L-rhamnose mutarotase, here from Pseudomonadota, is an enzyme that interconverts the α and β forms of the sugar L-rhamnose. The site addressed by this 112-residue nanobody was a mainly helical surface with an adjoining loop.

Target sequence: MPRRYYALDLRDDDAAIAEYERLHQPGNVWPEIAATIHASGIEEMEIFRTGNRLVMVVQVPDDYDVPIKRQVDDPMTHAWEALMDRYQQRLPWAETGQKWVPMARIFSLAETLSAGLSGKKT

Starting nanobody, numbered sequentially rather than by an antibody scheme: EVQLVESGGGLVQAGGSLRLSCVASGITVSDHALAWYRQPPGNERDWVATIVDDKTFYADSVKGRFTVSRDNAKNTLYLQMNSLEPEDTATYYCWDRERPIWGQGTLVTVSS

All structures were computed, and each effect described comes from a model's assessment of the interface, not from measurement.

In the starting model, the nanobody's CDR2, with A33 of CDR1 and framework W47, covered the target helix running from P75 to R86. CDR3 reached target E19, R22 and W30, and framework Y37 hydrogen-bonded to target E32. Each trial was made on, and compared with, the best design so far, called the template. Substitutions always refer to the nanobody.

The first trial made H32→R in CDR1, where the histidine only grazed target R86. The predicted effect on binding was essentially nil. Arginine made the same marginal contact, and the template was unchanged.

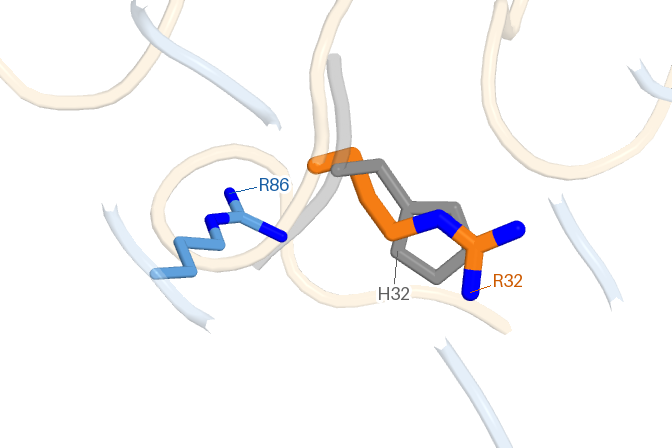
H32→R near target R86, with the old side chain in gray, the new one in orange and the target in blue. These views use one predicted model apiece and draw its polar contacts as dashes; the text counts only contacts that most of the models share.

The second trial combined H32→R/R97→A. In CDR3, R97 had lain against target W30 and M76 and formed a salt bridge with E32. With this pair, predicted binding improved, and the design became the template. A97 gave up the salt bridge but touched W30 and hydrogen-bonded to it through the backbone, while nanobody W95 also came against W30. Since H32→R alone had been neutral, R97→A was the likely cause, perhaps because a short side chain let the loop settle closer to the tryptophan.

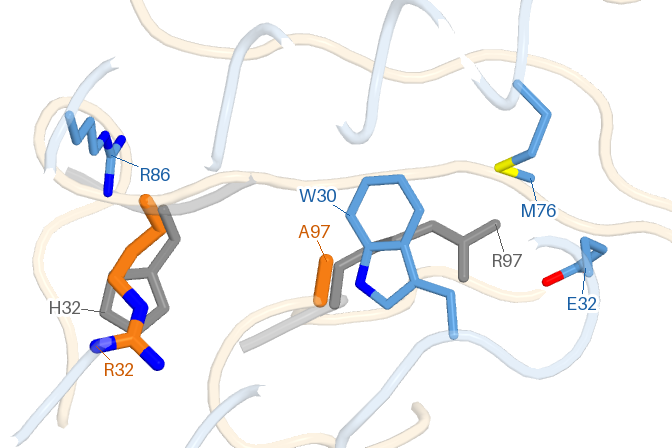
H32→R/R97→A with target W30, E32, M76 and R86.

The third trial made T50→V in CDR2, where threonine rested on target A79. Owing to this substitution, the modelled complex strengthened, and V50 was carried forward. Valine reached M76 as well as A79. It has threonine's shape with a methyl in place of the hydroxyl, which probably suited these nonpolar neighbors.

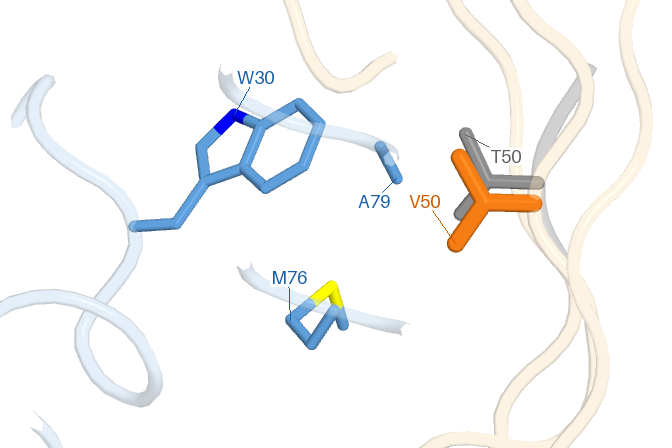
T50→V with target W30, M76 and A79.

The fourth trial made A97→P/P100→S in CDR3. A97 had its backbone bond to target W30, and P100 lay against N28. Engagement was predicted to be severely impaired, and the template stood. P97 still touched W30 but lost the hydrogen bond, and S100 only brushed G27 and N28. Nanobody E98 also lost contact with L83, and R99 its backbone bond to R22. Proline lacks an amide hydrogen and restricts the backbone, so moving it within the loop may have disturbed the whole segment.

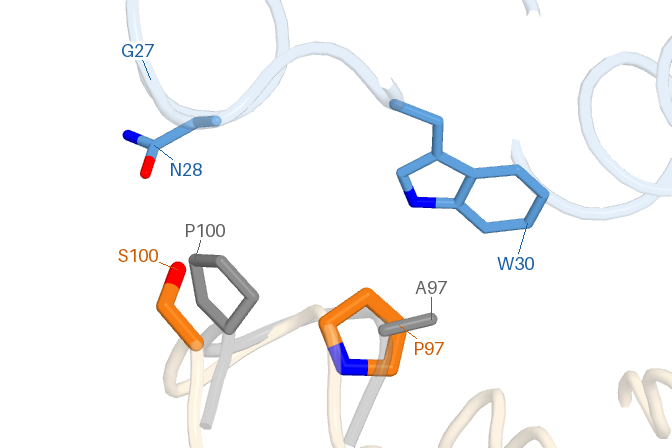
A97→P/P100→S with target G27, N28 and W30.

The fifth trial introduced D53→Y at a CDR2 residue that formed a salt bridge with target R86. No real shift in predicted binding followed, and D53 was retained. Tyrosine lay against R86 and hydrogen-bonded to it, apparently a fair exchange for the charge pair.

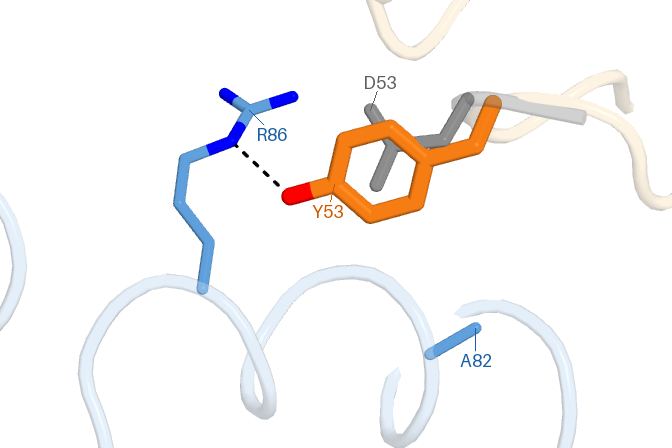
D53→Y with target A82 and R86.

The sixth trial made V50→T/A97→M, replacing the valine on target M76 and A79 and the alanine on W30. Predicted binding went sharply downward, and both were discarded. T50 lost M76, while M97 touched it and kept the W30 contacts. Nanobody R99 lost its backbone bond to R22. Undoing the third trial probably accounted for part of the decline, and methionine may have crowded the loop.

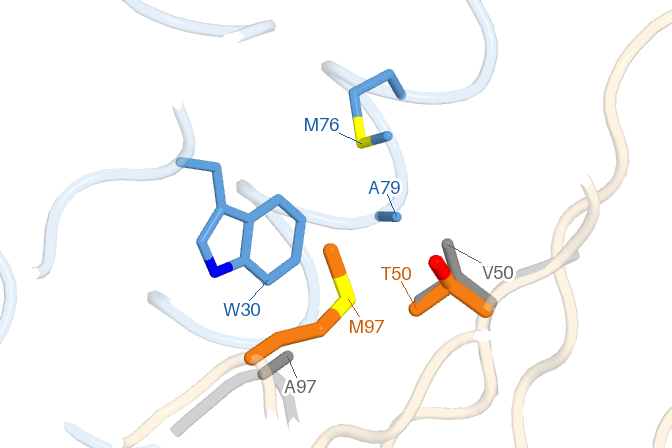
V50→T/A97→M with target W30, M76 and A79.

The seventh trial made R32→K/V50→T, changing the residue that skimmed target R86 and the one touching M76 and A79. With these, predicted binding weakened, and the template stayed. K32 remained marginal, T50 lost M76, and the backbone bond from nanobody R99 to R22 disappeared again. The third trial made threonine the likelier cause, and the milder decline here suggested that M97 had added a cost of its own in the sixth.

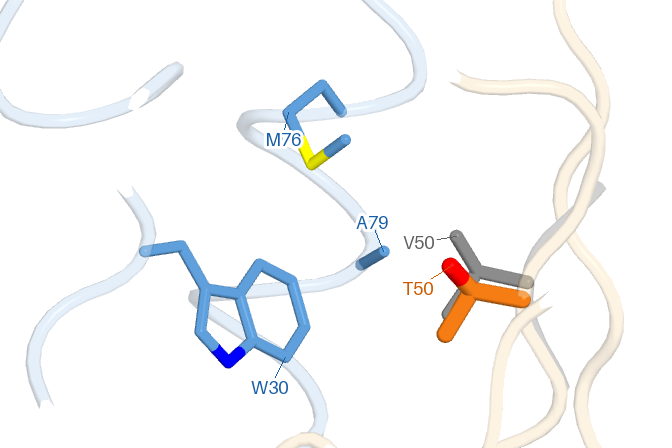
V50→T with target W30, M76 and A79.

The eighth trial made V52→L in CDR2, where valine sat against target A82 and L83. The modelled complex weakened, so V52 was kept. Leucine touched the same residues, but nanobody A33 lost its contact with L83. The longer side chain probably held the neighboring loop off the helix.

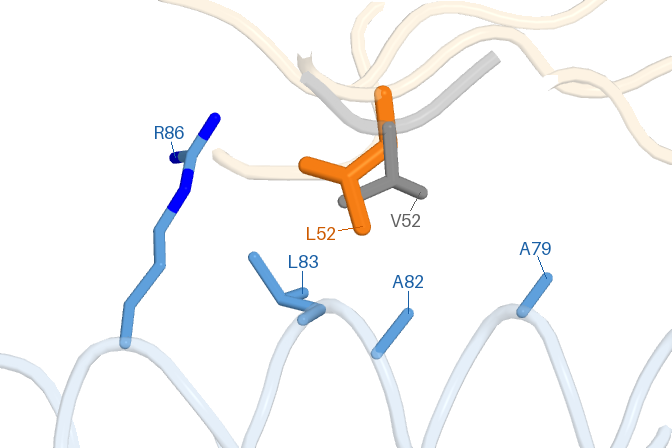
V52→L with target A79, A82, L83 and R86.

The ninth trial made V52→Y at the same contact with target A82 and L83. Predicted engagement was greatly impaired, and the substitution was dropped. The model could not place the nanobody reliably, so no new contacts could be read. A space that seemed tight for leucine plausibly had no room for a ring.

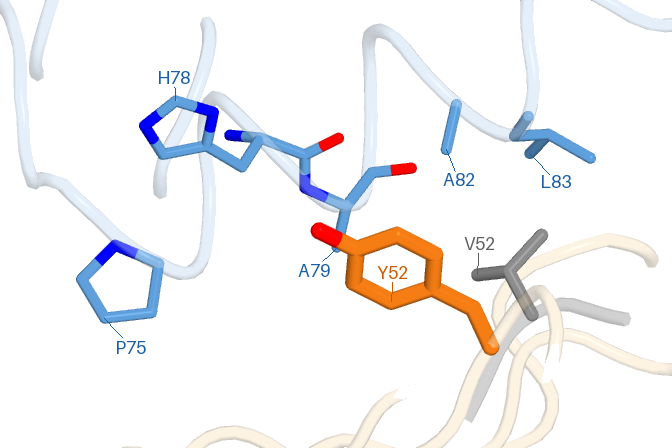
V52→Y with target P75, H78, A79, A82 and L83.

The tenth trial introduced W95→L/P100→N in CDR3, where W95 touched target W30 and P100 touched N28. The result was an improvement in predicted binding and a new template. L95 had no steady target contact, and N100 only grazed G27. Nanobody R99, however, traded its backbone bond to R22 for side-chain contact with it and a salt bridge to E19, despite the like charge of R22. The loop may have relaxed into a better position, but neither substitution was tested alone.

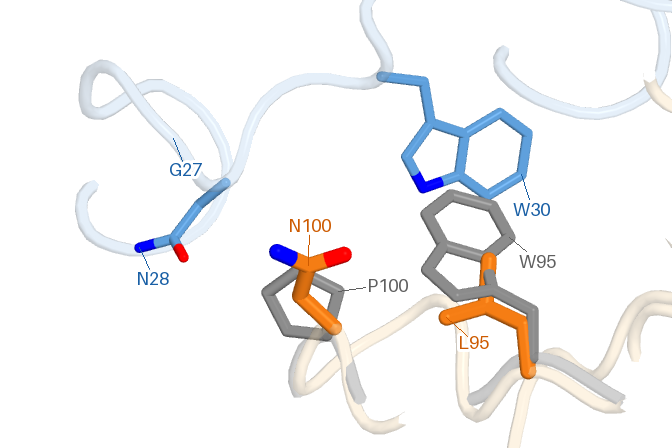
W95→L/P100→N with target G27, N28 and W30.

The eleventh trial made E98→D/R99→E. E98 had a salt bridge to target R86, contact with L83 and a backbone bond to R22, while sitting near the like-charged E19. R99 paired with E19 and lay against R22. Predicted binding fell steeply, and the pair was rejected. D98 kept the polar contacts but no longer reached L83, and E99 formed a salt bridge with R22 instead of E19. Lost packing and a second acid near E19 may have outweighed the new charge pair.

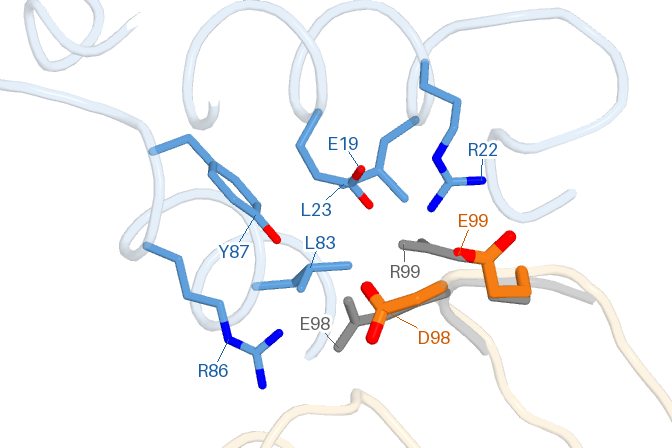
E98→D/R99→E with target E19, R22, L83 and R86.

The twelfth trial made A33→Y/V50→I, where A33 touched target L83 and V50 touched M76 and A79. With these, predicted binding weakened greatly, and the template stood. Y33 kept L83 and added contact and a hydrogen bond with R86, while I50 left its partners for W30. Nanobody A97 lost its bond to W30, and E98 its contact with L83. Added bulk at one or both positions probably displaced the close fit.

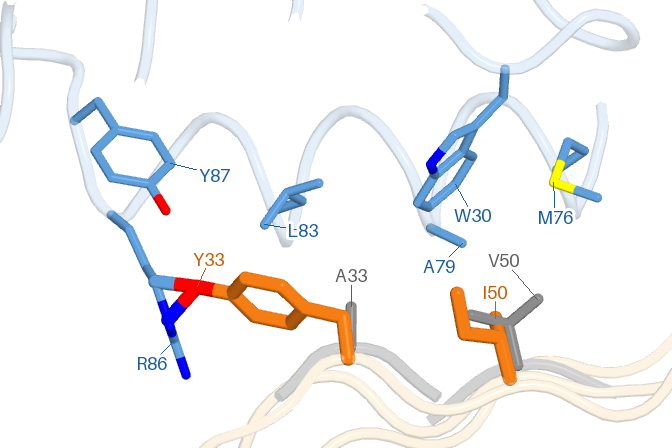
A33→Y/V50→I with target W30, M76, A79, L83 and R86.

The thirteenth trial made V52→Y/D53→E at the residues facing target A82 and L83, and R86, respectively. The modelled complex weakened drastically, and neither was kept. No trustworthy binding arrangement emerged. V52→Y had done the same alone, so little could be learned about E53.

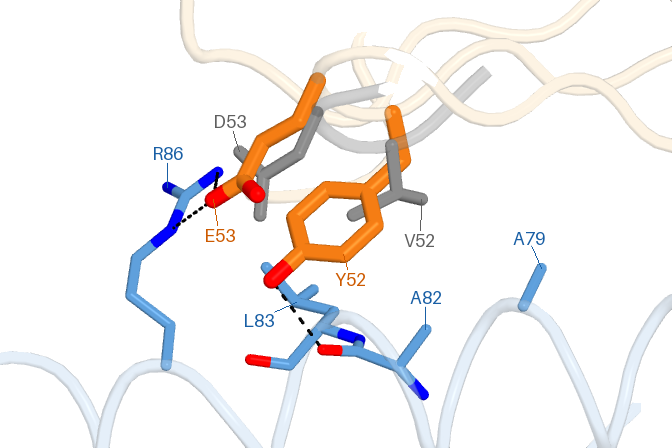
V52→Y/D53→E with target A79, A82, L83 and R86.

The fourteenth trial made R32→K/F57→R. R32 was at the fringe of target R86, while F57 in CDR2 covered H78, A79 and A82. Engagement was predicted to be badly impaired, and the template remained. The nanobody's placement became uncertain. Position 32 had seemed to matter little, so the likelier cause was a charged chain replacing the ring on a largely nonpolar patch.

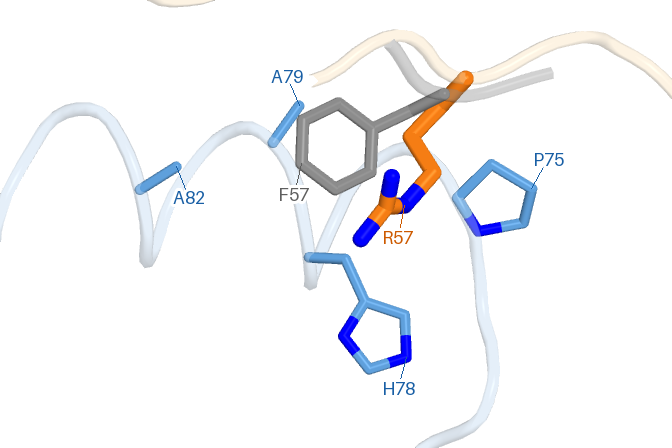
F57→R with target P75, H78, A79 and A82.

The fifteenth trial introduced D53→F/F57→L, replacing the salt bridge to target R86 and the ring over H78, A79 and A82. Predicted binding declined, and the pair was set aside. F53 lay against L83 and R86, L57 gained P75 but lost A82, and nanobody V52 picked up A79. Unlike the earlier tyrosine, F53 could not hydrogen-bond to R86, and leucine covered the helix differently, so either might have contributed.

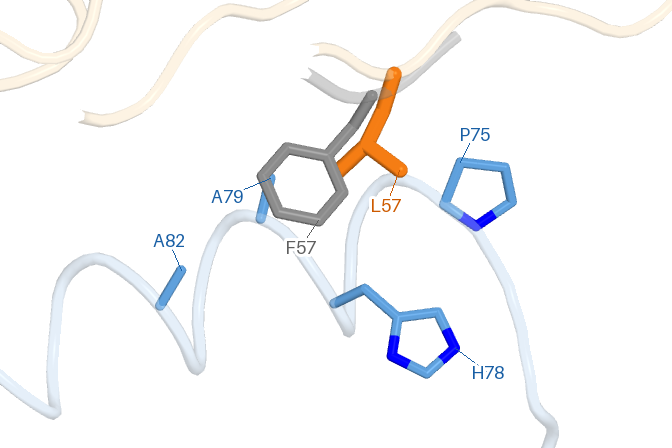
F57→L with target P75, H78, A79 and A82.

The sixteenth trial made D31→Q in CDR1, whose backbone hydrogen-bonded to target R86. Predicted binding moved in neither direction to speak of, and D31 stayed. Glutamine kept the bond, as expected of a contact made by the main chain.

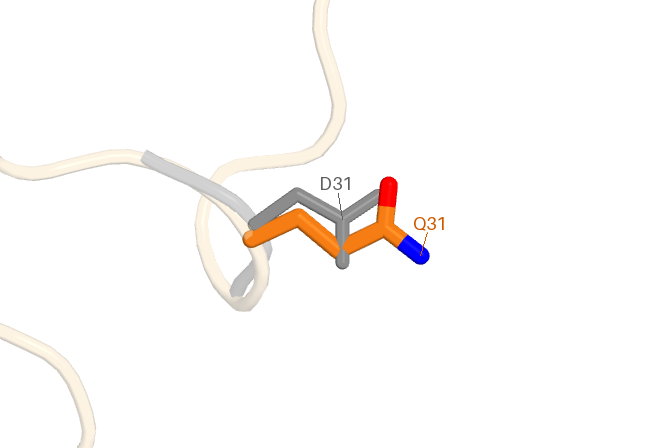
D31→Q, with no target residue close enough to be drawn.

The seventeenth trial made F57→I/R99→E, altering the ring on target H78, A79 and A82 and the arginine beside E19 and R22. With these, predicted binding weakened, and the template was retained. I57 touched P75 and A79 but lost H78 and A82, E99 again paired with R22 instead of E19, and nanobody V50 gained contact with W30. Reduced helix coverage and the charge reversal were both plausible causes.

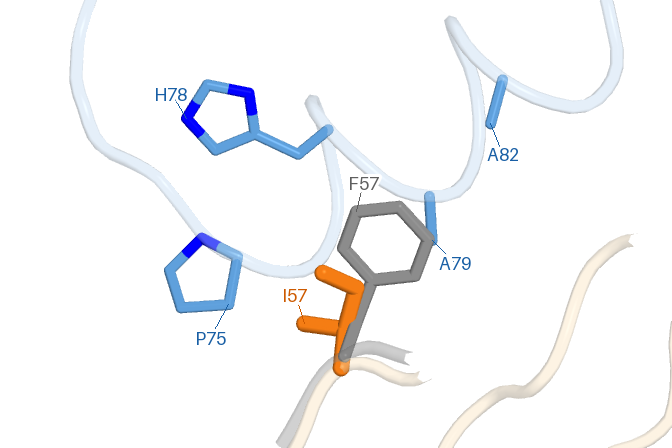
F57→I with target P75, H78, A79 and A82.

The eighteenth trial made F57→Y/E98→W. F57 covered target H78, A79 and A82, and E98 engaged R22, L83 and R86. Owing to this pair, the modelled complex weakened severely, and both were rejected. There was no dependable structure to inspect. Tryptophan removed the charge that paired with R86 and added much bulk, making it the stronger suspect, although tyrosine could not be cleared.

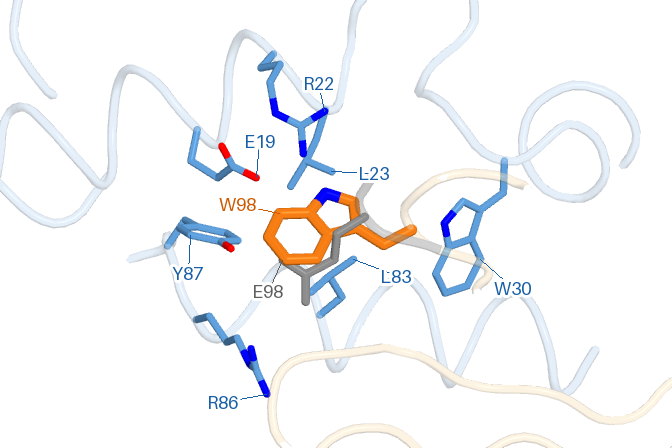
E98→W with target E19, R22, W30, L83 and R86.

The nineteenth trial made Y58→L in CDR2, where tyrosine only just reached target P75. Predicted engagement was about preserved, and Y58 was kept. Leucine was equally peripheral, which probably explained the indifference.

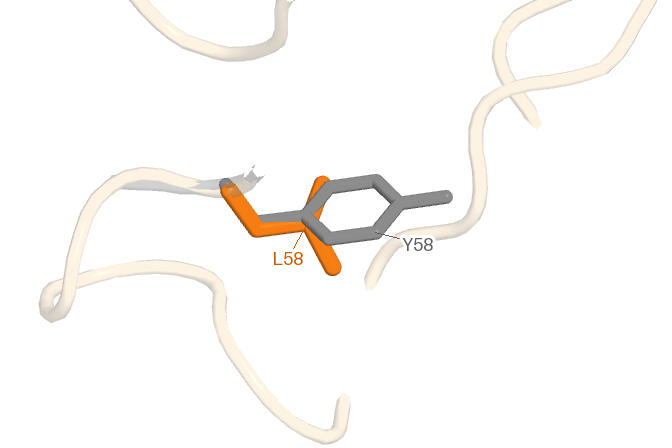
Y58→L, with no target residue close enough to be drawn.

The best design was that of the tenth trial, carrying H32→R/T50→V/W95→L/R97→A/P100→N. Its interface was modelled with confidence, and it was predicted to bind far better than the starting nanobody.

Final sequence: EVQLVESGGGLVQAGGSLRLSCVASGITVSDRALAWYRQPPGNERDWVAVIVDDKTFYADSVKGRFTVSRDNAKNTLYLQMNSLEPEDTATYYCLDAERNIWGQGTLVTVSS

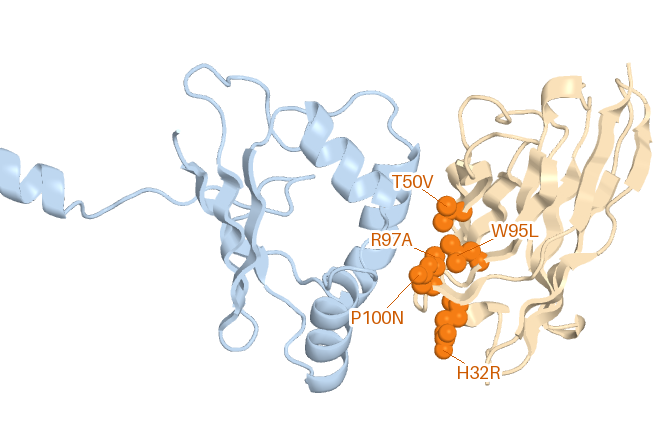
The whole final complex, with the target in pale blue, the nanobody in pale orange and side chains that differ from the start as orange spheres.

Against this target, the predictions favored a close nonpolar fit along the helix from P75 to L83. The nanobody supplied it with valines at 50 and 52, alanine at 33 and phenylalanine at 57, alongside the untested W47. Beside target W30, they favored a small residue at 97 with its backbone free to hydrogen-bond, even at the price of a salt bridge. L95 and N100 were favored as a pair, possibly for positioning CDR3.

At the charged edge, the preferred design had E98 reaching target L83 and R86, and R99 pairing with E19. Position 53 accepted aspartate or tyrosine, both able to bond with R86, while 31, 32 and 58 tolerated the changes tried singly. The predictions argued against threonine at 50 and anything larger than valine at 52. With less certainty, because the substitutions came in pairs, they also argued against added bulk at 33 or 50, proline or methionine at 97, an acid at 99, and replacing F57 or E98.